# Nanobody binder to a DUF6916 domain: notes on the interface

## The surface being covered

The surface to be covered is a strand-rich face of a DUF6916 domain-containing protein from unclassified Rhodanobacter. It mixes oily side chains (valine, leucine, isoleucine, phenylalanine) with polar ones (threonine, glutamine) and a negatively charged glutamate. A binder here has to bury the first kind and hydrogen-bond to the second. The binder is a nanobody, which reaches the target with three loops, CDR1, CDR2 and CDR3. Every structure and every change in binding described below comes from computation, and no experiment has confirmed any of it.

Target sequence: MSYLELHHFLPHLNEIFASSYNDEPVAFILVEATPLGMTSASRQPFSLLFFCERAEVMPQSLYQLRHSIMGDFAIFMVPIARQANGFIYQAVFN

Starting nanobody: QVQLVESGGGLVQVGGSLRLSCVVSGSISSLLLIGWYRQAPGKRREMVADIFFRDNTDYAGSVKGRFTISRDNAKKTSYLQMNNVKPEDTGVYYCRLLSSGTYWGQGTQVTVSS

Predicted complex (target, then binder):
Amino acid sequence: MSYLELHHFLPHLNEIFASSYNDEPVAFILVEATPLGMTSASRQPFSLLFFCERAEVMPQSLYQLRHSIMGDFAIFMVPIARQANGFIYQAVFN
Amino acid sequence: QVQLVESGGGLVQVGGSLRLSCVVSGSISSLLLIGWYRQAPGKRREMVADIFFRDNTDYAGSVKGRFTISRDNAKKTSYLQMNNVKPEDTGVYYCRLLSSGTYWGQGTQVTVSS
Repeated sequence: MSYLELHHFLPHLNEIFASSYNDEPVAFILVEATPLGMTSASRQPFSLLFFCERAEVMPQSLYQLRHSIMGDFAIFMVPIARQANGFIYQAVFN
Repeated sequence: QVQLVESGGGLVQVGGSLRLSCVVSGSISSLLLIGWYRQAPGKRREMVADIFFRDNTDYAGSVKGRFTISRDNAKKTSYLQMNNVKPEDTGVYYCRLLSSGTYWGQGTQVTVSS
């Protein structure tokens, strides 16, 4: 299991996280990283918003992402909005 | 928490101009997607204009060329410049922010009179 925190993503706002969907390359742009609520026990929950330019929405799913600095990891994302020529997807870390 | 407060609504003559403002306060990281919607009596709330990251703007066809949306990220404020207003522009104008969640303002009334 990858241990990912908000501070790992903040330096990479507006950067591309490469993935695939139905054997087609797709690019998720990290457009927002935001802390959520109050810090509980030992971990700050947070939200990431990604933008992917496509004609049709991709389903909520676990996506395998690749980033030049952060490496490879899986992230569960949910489409939350249609915008411009694509869709906004949200990942929430507890 | 997060609050959106609209201002600048009121009575305006056909062909006139009006500028709406939306000030965002509270715990937010950005104005990622901020925009304006309106609702006329008996109609559904419709998108008027919004502005996304990298200042990508979108407008409803009925207002394109007459209205201009802008954003001042330092002041956490969005503006809607309404020019050459028409009777069909009458309605309650709402500010909407999509960030970690979806937030709406209370609305400000715009009434276009002949």

Residues are numbered sequentially along each chain, not by an antibody scheme.

In the starting design, CDR1 Leu32 sits against the target's Val31, Glu32 and Leu49, while Ser29 hydrogen-bonds to Glu32 and Thr34. In CDR2, Phe52 covers Phe51, Gln83 and Ile88, Phe53 covers Val31 and Phe51, and Asp50 hydrogen-bonds to Gln83. In CDR3, Ser99 hydrogen-bonds to Glu32, and Ser100 lies on Thr34 and makes a backbone hydrogen bond to Gln90. This is the first running best.

## The CDR2 aromatics

Evaluated Leu32His/Phe52Tyr/Phe53Leu. This binder is predicted to bind far more weakly than the running best, so the starting design is kept. All three positions rest on the oily part of the target, around Val31 and Phe51. The mutations put polar groups at two of them and remove an aromatic ring from the third, which probably suits that patch less well. The model gives no reliable placement for the new side chains, so the blame can't be divided.

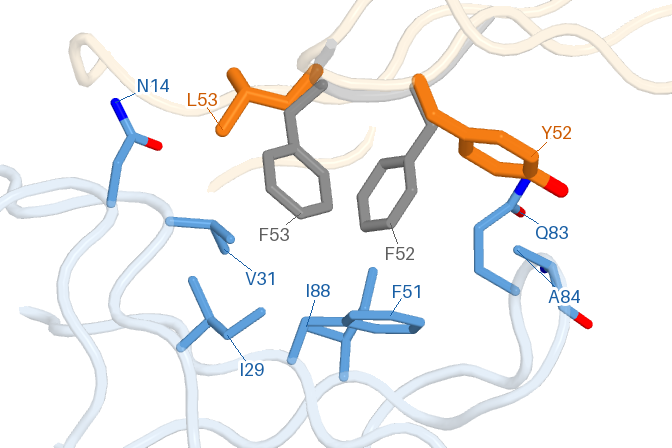
Close-up of Phe52Tyr and Phe53Leu laid onto the earlier design's pose, with the old side chains gray, the new ones orange and target residues including Val31, Phe51 and Gln83 blue. The close-ups each come from a single predicted structure, whose polar contacts are dashed; only those that persist from model to model count as bonds in the text.

Phe52Leu/Asn56Phe/Ser99Lys appears, in the computed ranking, to impair binding to the target severely, and the starting design stays in place. Phe52 loses its ring over Phe51, Gln83 and Ile88, Asn56 had no steady contact to lose, and Ser99 gives up its hydrogen bond to Glu32. Lysine's positive charge could in principle suit that glutamate. With no dependable pose, the contacts don't explain the result.

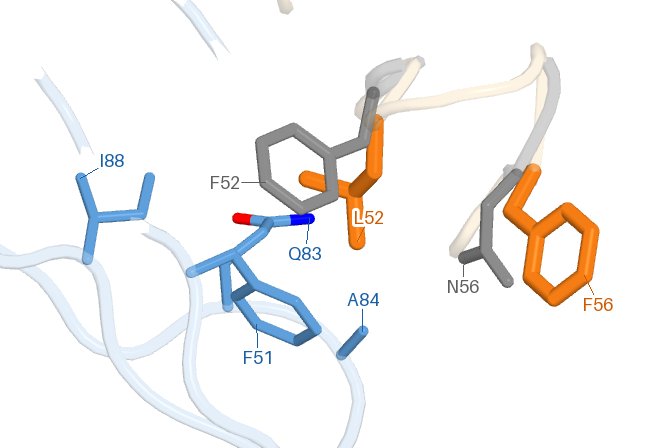
Close-up of Phe52Leu and Asn56Phe laid onto the earlier design's pose, near the target's Phe51, Gln83, Ala84 and Ile88.

## CDR3 and position 32

Following Leu32Asn/Leu98Gly/Ser99Arg, the target is expected to be bound far better than by the running best, and this design replaces it. Asn32 now hydrogen-bonds to the target's Asn14 and to the backbone of Val31, which it still touches. Arg99 lies along Leu49, Ala81 and Ile88, hydrogen-bonds to Gln83, and keeps Glu32 through its own backbone. Leu98 had only slight contacts, and Gly98 has little more.

The whole pose shifts. Ser30 gains a hydrogen bond to the backbone of Val31, Phe53 reaches Asn14 and Asn56 reaches Ala84, while Ser29 and Asp50 lose their hydrogen bonds. A likely reason is that arginine is long enough to serve oily and polar neighbours at once, though the three mutations aren't separated.

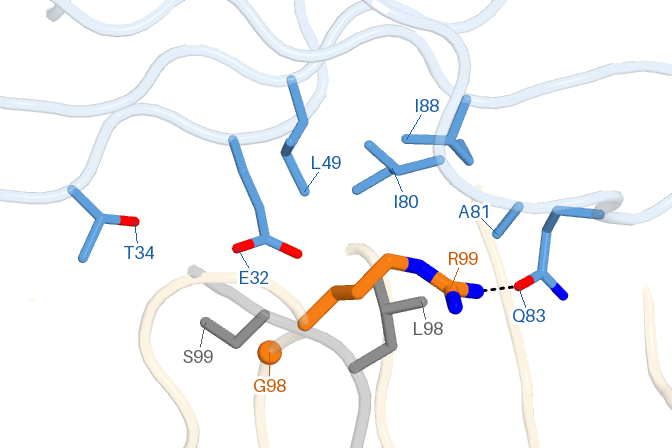
Close-up of Ser99Arg and Leu98Gly, with the target's Glu32, Leu49, Ala81, Gln83 and Ile88 among the residues drawn.

Asn32Leu/Phe53Leu is expected to weaken binding greatly, and the running best stands. Leu32 touches Leu13, Asn14 and Val31 but can't make either of asparagine's side-chain hydrogen bonds, a plausible cost. Leu53 keeps Ile29 and Val31 but loses Asn14. Further away, Ser30 loses the Val31 backbone, Arg99 loses Leu49 and Ser100 loses its hydrogen bond to Ser47.

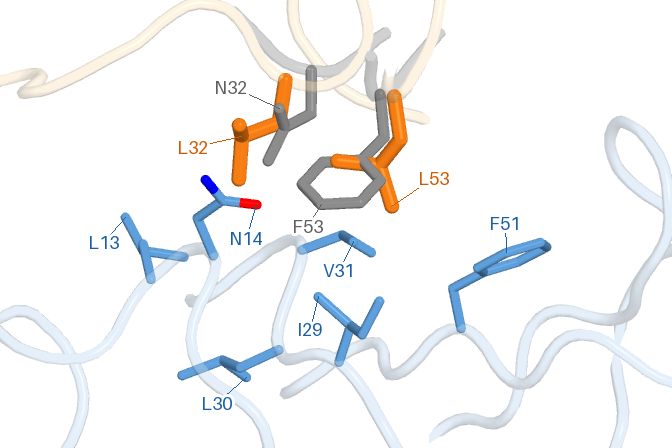
Close-up of Phe53Leu and Asn32Leu, with the target's Leu13, Asn14, Ile29 and Val31 among the residues drawn.

Evaluated Asn32Leu/Arg99Ser/Ser100Ile. This binder is predicted to bind much more weakly than the running best, which is retained. In the running best, Ser100 hydrogen-bonds to Glu32 through both backbone and side chain, hydrogen-bonds to Ser47 and rests on Leu49. Isoleucine has no side-chain group for such bonds, and serine is too short to replace Arg99's reach. These losses probably add up, but the new loop has no trustworthy pose.

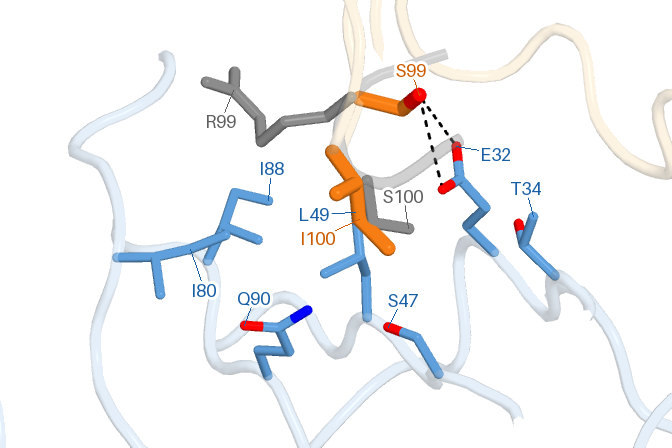
Close-up of Arg99Ser and Ser100Ile, with the target's Glu32, Ser47, Leu49 and Ile88 among the residues drawn.

## CDR1 serines and Phe52

Ser29Gly/Phe52Tyr appears, by prediction, to impair binding to the target badly, so the running best is unchanged. Ser29 only grazes Leu13, whereas Phe52 is buried among Val31, Phe51, Gln83, Ala84 and Ile88. Tyrosine keeps the ring but adds a hydroxyl, which may be unwelcome among mostly oily neighbours. The model doesn't settle on a pose that would test this.

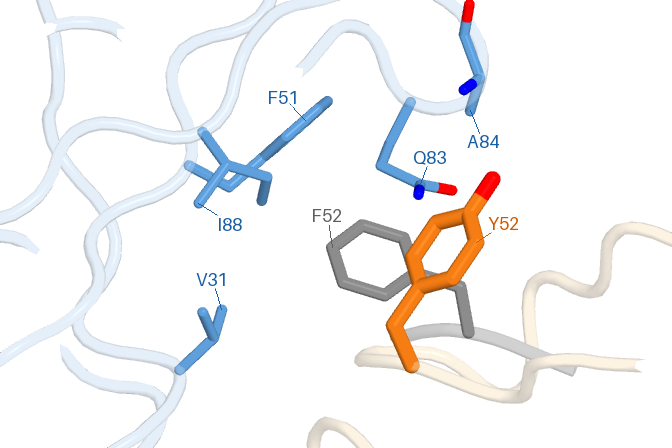
Close-up of Phe52Tyr beside the target's Val31, Phe51, Gln83, Ala84 and Ile88.

Following Ser30Lys/Phe52Tyr, the target is expected to be bound far worse than by the running best, which carries on. Ser30 sits on Leu13 and hydrogen-bonds to the backbone of Val31. Lysine is much larger and charged, so it may not fit that small site. The same tyrosine is present at position 52, and with no clear pose the two effects can't be told apart.

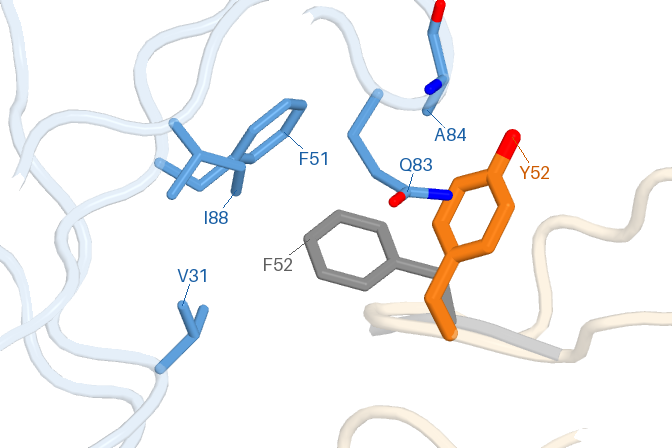
Close-up of Phe52Tyr laid onto the earlier design's pose, beside the target's Val31, Phe51, Gln83, Ala84 and Ile88.

Ser30Ala/Ser100Gly is expected to weaken binding greatly, and the running best remains. Both mutations remove a serine hydroxyl: one that bonds to the backbone of Val31, and one that bonds to Glu32 and Ser47. Losing those hydrogen bonds is the probable cost, although the modelled interface is too uncertain to show what takes their place.

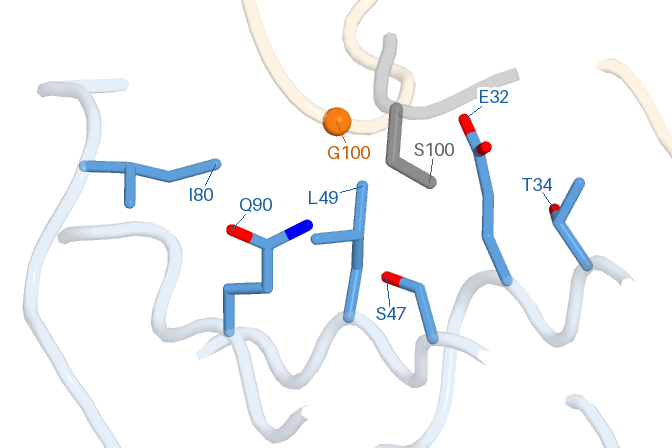
Close-up of Ser100Gly, with the target's Glu32, Thr34, Ser47 and Leu49 among the residues drawn.

Evaluated Phe52Ile/Arg99Ser. This binder is predicted to bind far more weakly than the running best, which is kept. Here the pose is readable. Ile52 still covers Phe51, Gln83 and Ala84 but loses Val31 and Ile88. Ser99 keeps a hydrogen bond to Glu32 but loses Leu49, Ala81, Ile88 and Gln83.

The binder shifts, and Leu33 picks up Gln83 and Ile88. Phe53 leaves Val31, Asn56 leaves Ala84 and Ser100 leaves Ser47. Two smaller side chains probably bury less of the surface than Leu33 recovers.

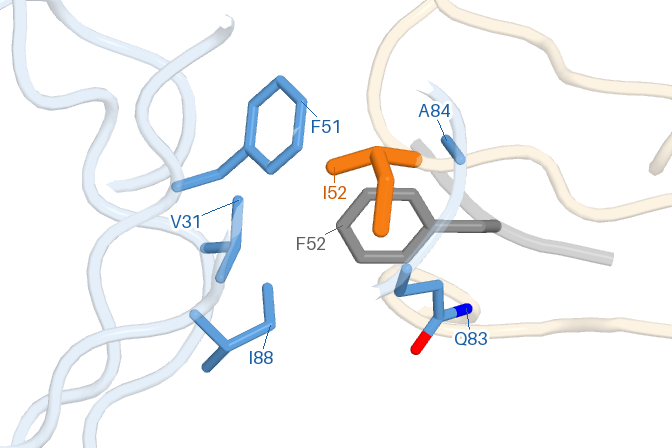
Close-up of Phe52Ile beside the target's Val31, Phe51, Gln83, Ala84 and Ile88.

## Where the three loops meet

Phe53Trp/Gly98Ser/Gly101Leu appears, in the model, to impair binding to the target severely, and the running best holds its place. Phe53 fills a site lined by Asn14, Ile29 and Val31, while the two glycines lie close to Glu32 with only light contact. All three replacements are bulkier, so crowding is a reasonable guess. No dependable pose confirms it or shows which mutation matters.

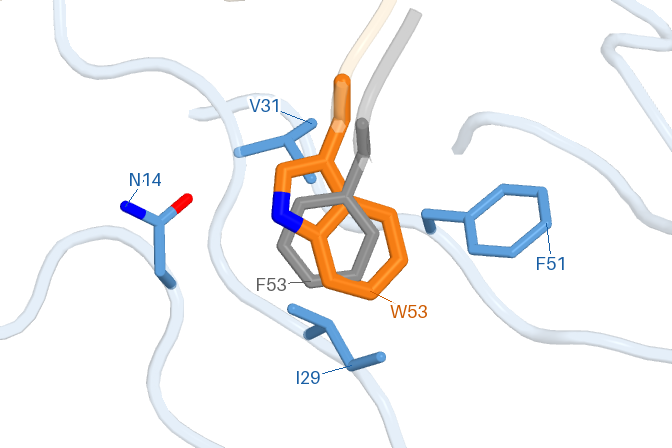
Close-up of Phe53Trp beside the target's Asn14, Ile29, Val31 and Phe51.

Following Asn32Pro/Arg99Ser, the target is expected to be bound much worse than by the running best, which is not replaced. Proline has no polar side-chain group to hydrogen-bond with Asn14 or the backbone of Val31, and serine lacks arginine's length. Either loss could matter. The computed pose is too unsure to weigh them.

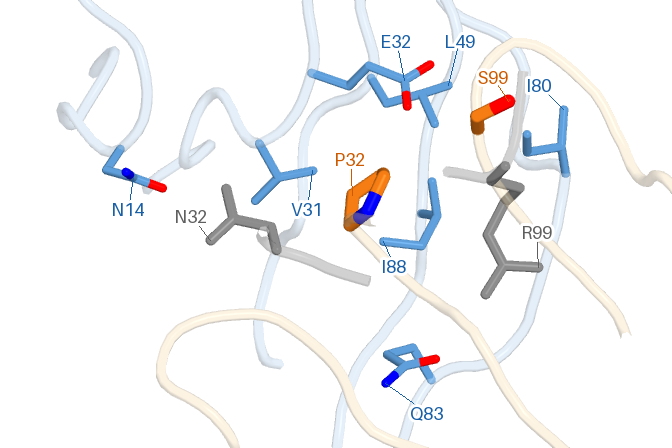
Close-up of Arg99Ser and Asn32Pro, with the target's Asn14, Val31, Glu32 and Gln83 among the residues drawn.

Ser29Ala/Leu33Ile/Arg99Tyr is expected to weaken binding greatly, so the running best continues. Tyr99 keeps the backbone hydrogen bond to Glu32 and still covers Leu49 and Ala81, but it loses Ile88 and the hydrogen bond to Gln83. Ala29 and Ile33 make only light contacts, as their predecessors did. Ser30 also loses the backbone of Val31, and Asn32 no longer rests on that valine. Tyrosine probably can't stand in for arginine's long, charged side chain, though the other two mutations may contribute.

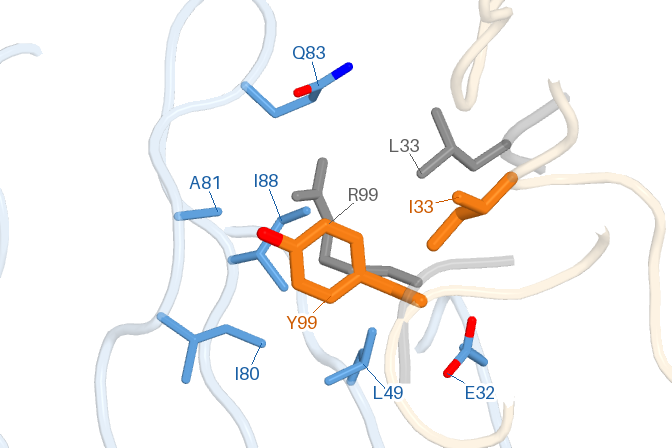
Close-up of Arg99Tyr and Leu33Ile, with the target's Glu32, Leu49, Ala81, Gln83 and Ile88 among the residues drawn.

Evaluated Asn32Ile/Asp50Gly/Phe52Ile. This binder is predicted to bind far more weakly than the running best, which goes forward again. Isoleucine at 32 can't hydrogen-bond through its side chain to Asn14 or Val31, and at 52 it offers no ring. Asp50 has only a loose contact with Gln83 at this stage. The likeliest cost is the lost polar and aromatic groups together, but the pose is unresolved.

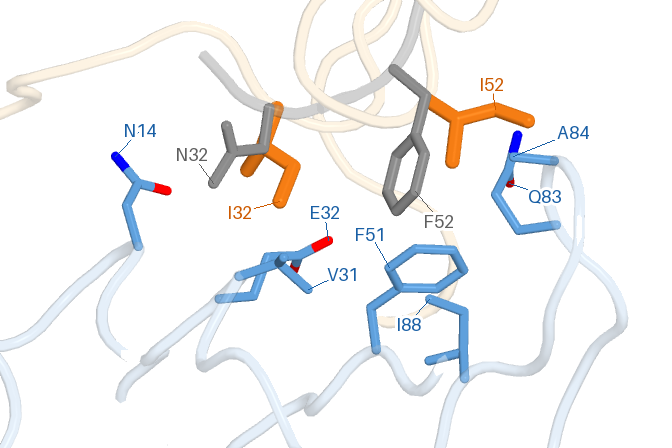
Close-up of Phe52Ile and Asn32Ile laid onto the earlier design's pose, with the target's Asn14, Val31, Phe51 and Gln83 among the residues drawn.

Ser30Asn/Phe52Glu/Phe53Leu appears, by computation, to impair binding to the target badly, and the running best is untouched. Glu52 would place a negative charge where a phenylalanine had covered Val31, Phe51 and Ile88, which is probably a poor match. Asn30 and Leu53 change neighbouring contacts too, and none of the three has a reliable position in the model.

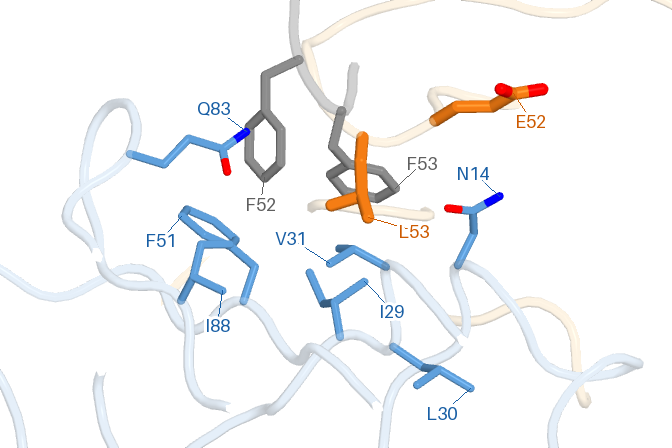
Close-up of Phe53Leu and Phe52Glu, with the target's Asn14, Val31, Phe51 and Ile88 among the residues drawn.

## Ser100 and its neighbours

Following Leu33Ile/Asn56Tyr/Ser100Asp, the target is expected to be bound far worse than by the running best, which stays. Ser100 hydrogen-bonds to Glu32, and aspartate would set a second negative charge beside it, so repulsion is a fair inference. Leu33 has little contact to lose, while Asn56 gives up its place on Ala84. The new arrangement can't be read with confidence.

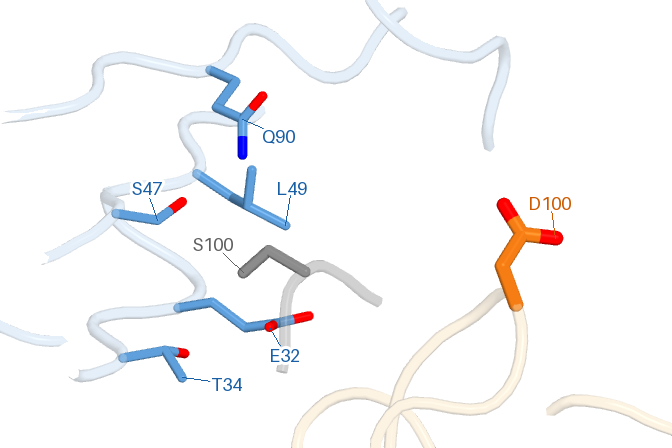
Close-up of Ser100Asp laid onto the earlier design's pose, with the target's Glu32, Ser47 and Leu49 among the residues drawn.

Phe52Thr/Ser100Glu is expected to weaken binding greatly, and the running best persists. Glutamate at 100 again brings negative charge up to Glu32. Threonine at 52 is also much smaller than the phenylalanine it replaces over Phe51 and Ile88. Either could account for the loss, and no settled pose separates them.

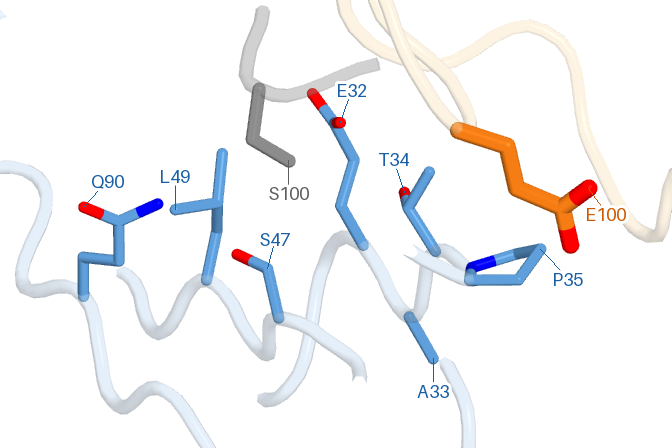
Close-up of Ser100Glu laid onto the earlier design's pose, with the target's Glu32, Ser47 and Leu49 among the residues drawn.

Evaluated Asn32Met/Phe52Ala. This binder is predicted to bind much more weakly than the running best, which is carried on. Methionine is oily and loses asparagine's hydrogen bonds to Asn14 and the backbone of Val31. Alanine leaves most of the Phe52 site uncovered. Both probably hurt, although the model can't place either residue firmly.

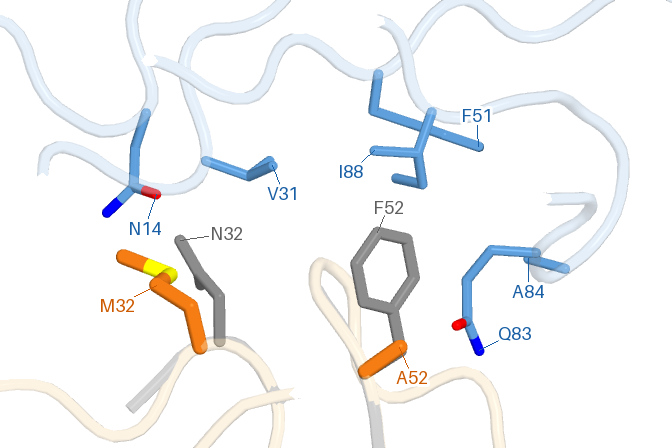
Close-up of Asn32Met and Phe52Ala laid onto the earlier design's pose, with the target's Asn14, Val31, Phe51 and Ile88 among the residues drawn.

## The outer edges of CDR1 and CDR2

Ser29His/Asn56Met appears, in the prediction, to improve binding to the target, and this design becomes the running best. His29 now rests on Leu10, where Ser29 had only brushed Leu13. Met56 keeps Ala84 and adds Phe51. Asp50 regains its hydrogen bond to Gln83, and Asp58 forms one to the backbone of Ala84. Larger side chains probably cover more of the surface at both edges, but the pair was made together, so neither can claim the gain.

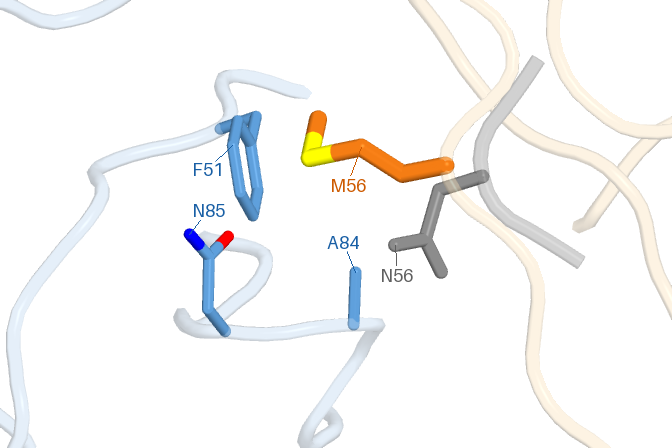
Close-up of Asn56Met beside the target's Phe51, Ala84 and Asn85.

Following Asn32Thr/Asp50Ser, the target is expected to be bound far worse than by the running best, which therefore stays. Thr32 keeps its hydrogen bond to Asn14 and its contact with Val31 but loses the hydrogen bond to Val31's backbone. Ser50 has no lasting contact, so the bond to Gln83 goes too. Phe52 also leaves Ile88, Phe53 leaves Val31 and Asp58 leaves Ala84. The lost hydrogen bonds are a likely cause, shared between the two positions.

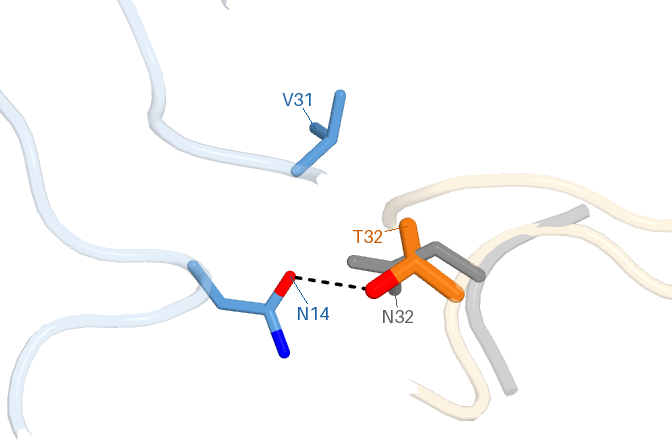
Close-up of Asn32Thr beside the target's Asn14 and Val31.

## The final complex

The overall best is the design that introduced Ser29His/Asn56Met on top of Leu32Asn/Leu98Gly/Ser99Arg. It is predicted to bind far better than the starting nanobody, and its modelled interface is confident.

Final nanobody: QVQLVESGGGLVQVGGSLRLSCVVSGSIHSLNLIGWYRQAPGKRREMVADIFFRDMTDYAGSVKGRFTISRDNAKKTSYLQMNNVKPEDTGVYYCRLGRSGTYWGQGTQVTVSS

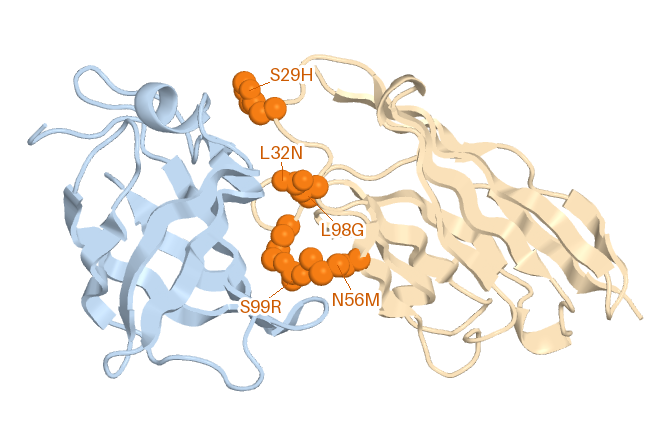
The whole final complex, with the target pale blue, the binder pale orange and the side chains that differ from the start shown as orange spheres.

## What this target wants from a binder

The predictions favor a binder that covers the oily strand face while meeting its polar groups. Almost every mutation was made alongside others, so these lessons describe patterns, not isolated effects.

Position 32 favors asparagine, which serves Asn14 and the backbone of Val31. Leucine, isoleucine, methionine, proline and threonine all do worse in the combinations tried. Position 99 favors arginine, long enough to cover Leu49 and Ile88 and still hydrogen-bond to Gln83; serine and tyrosine fall short.

Positions 52 and 53 favor phenylalanine. At 52, designs with tyrosine, smaller side chains or glutamate all rank far lower, as do those with leucine or tryptophan at 53. Ser100 is best left as a small hydroxyl residue near Glu32, and acidic replacements look especially unpromising. Ser30 and Asp50 also seem worth keeping for their hydrogen bonds, though the evidence there is thinner.

At the edges, histidine at 29 and methionine at 56 are favored as a pair, reaching Leu10 and Phe51. What to avoid is trading a side chain that hydrogen-bonds for a purely oily one, shrinking the CDR2 aromatics, or adding negative charge beside Glu32.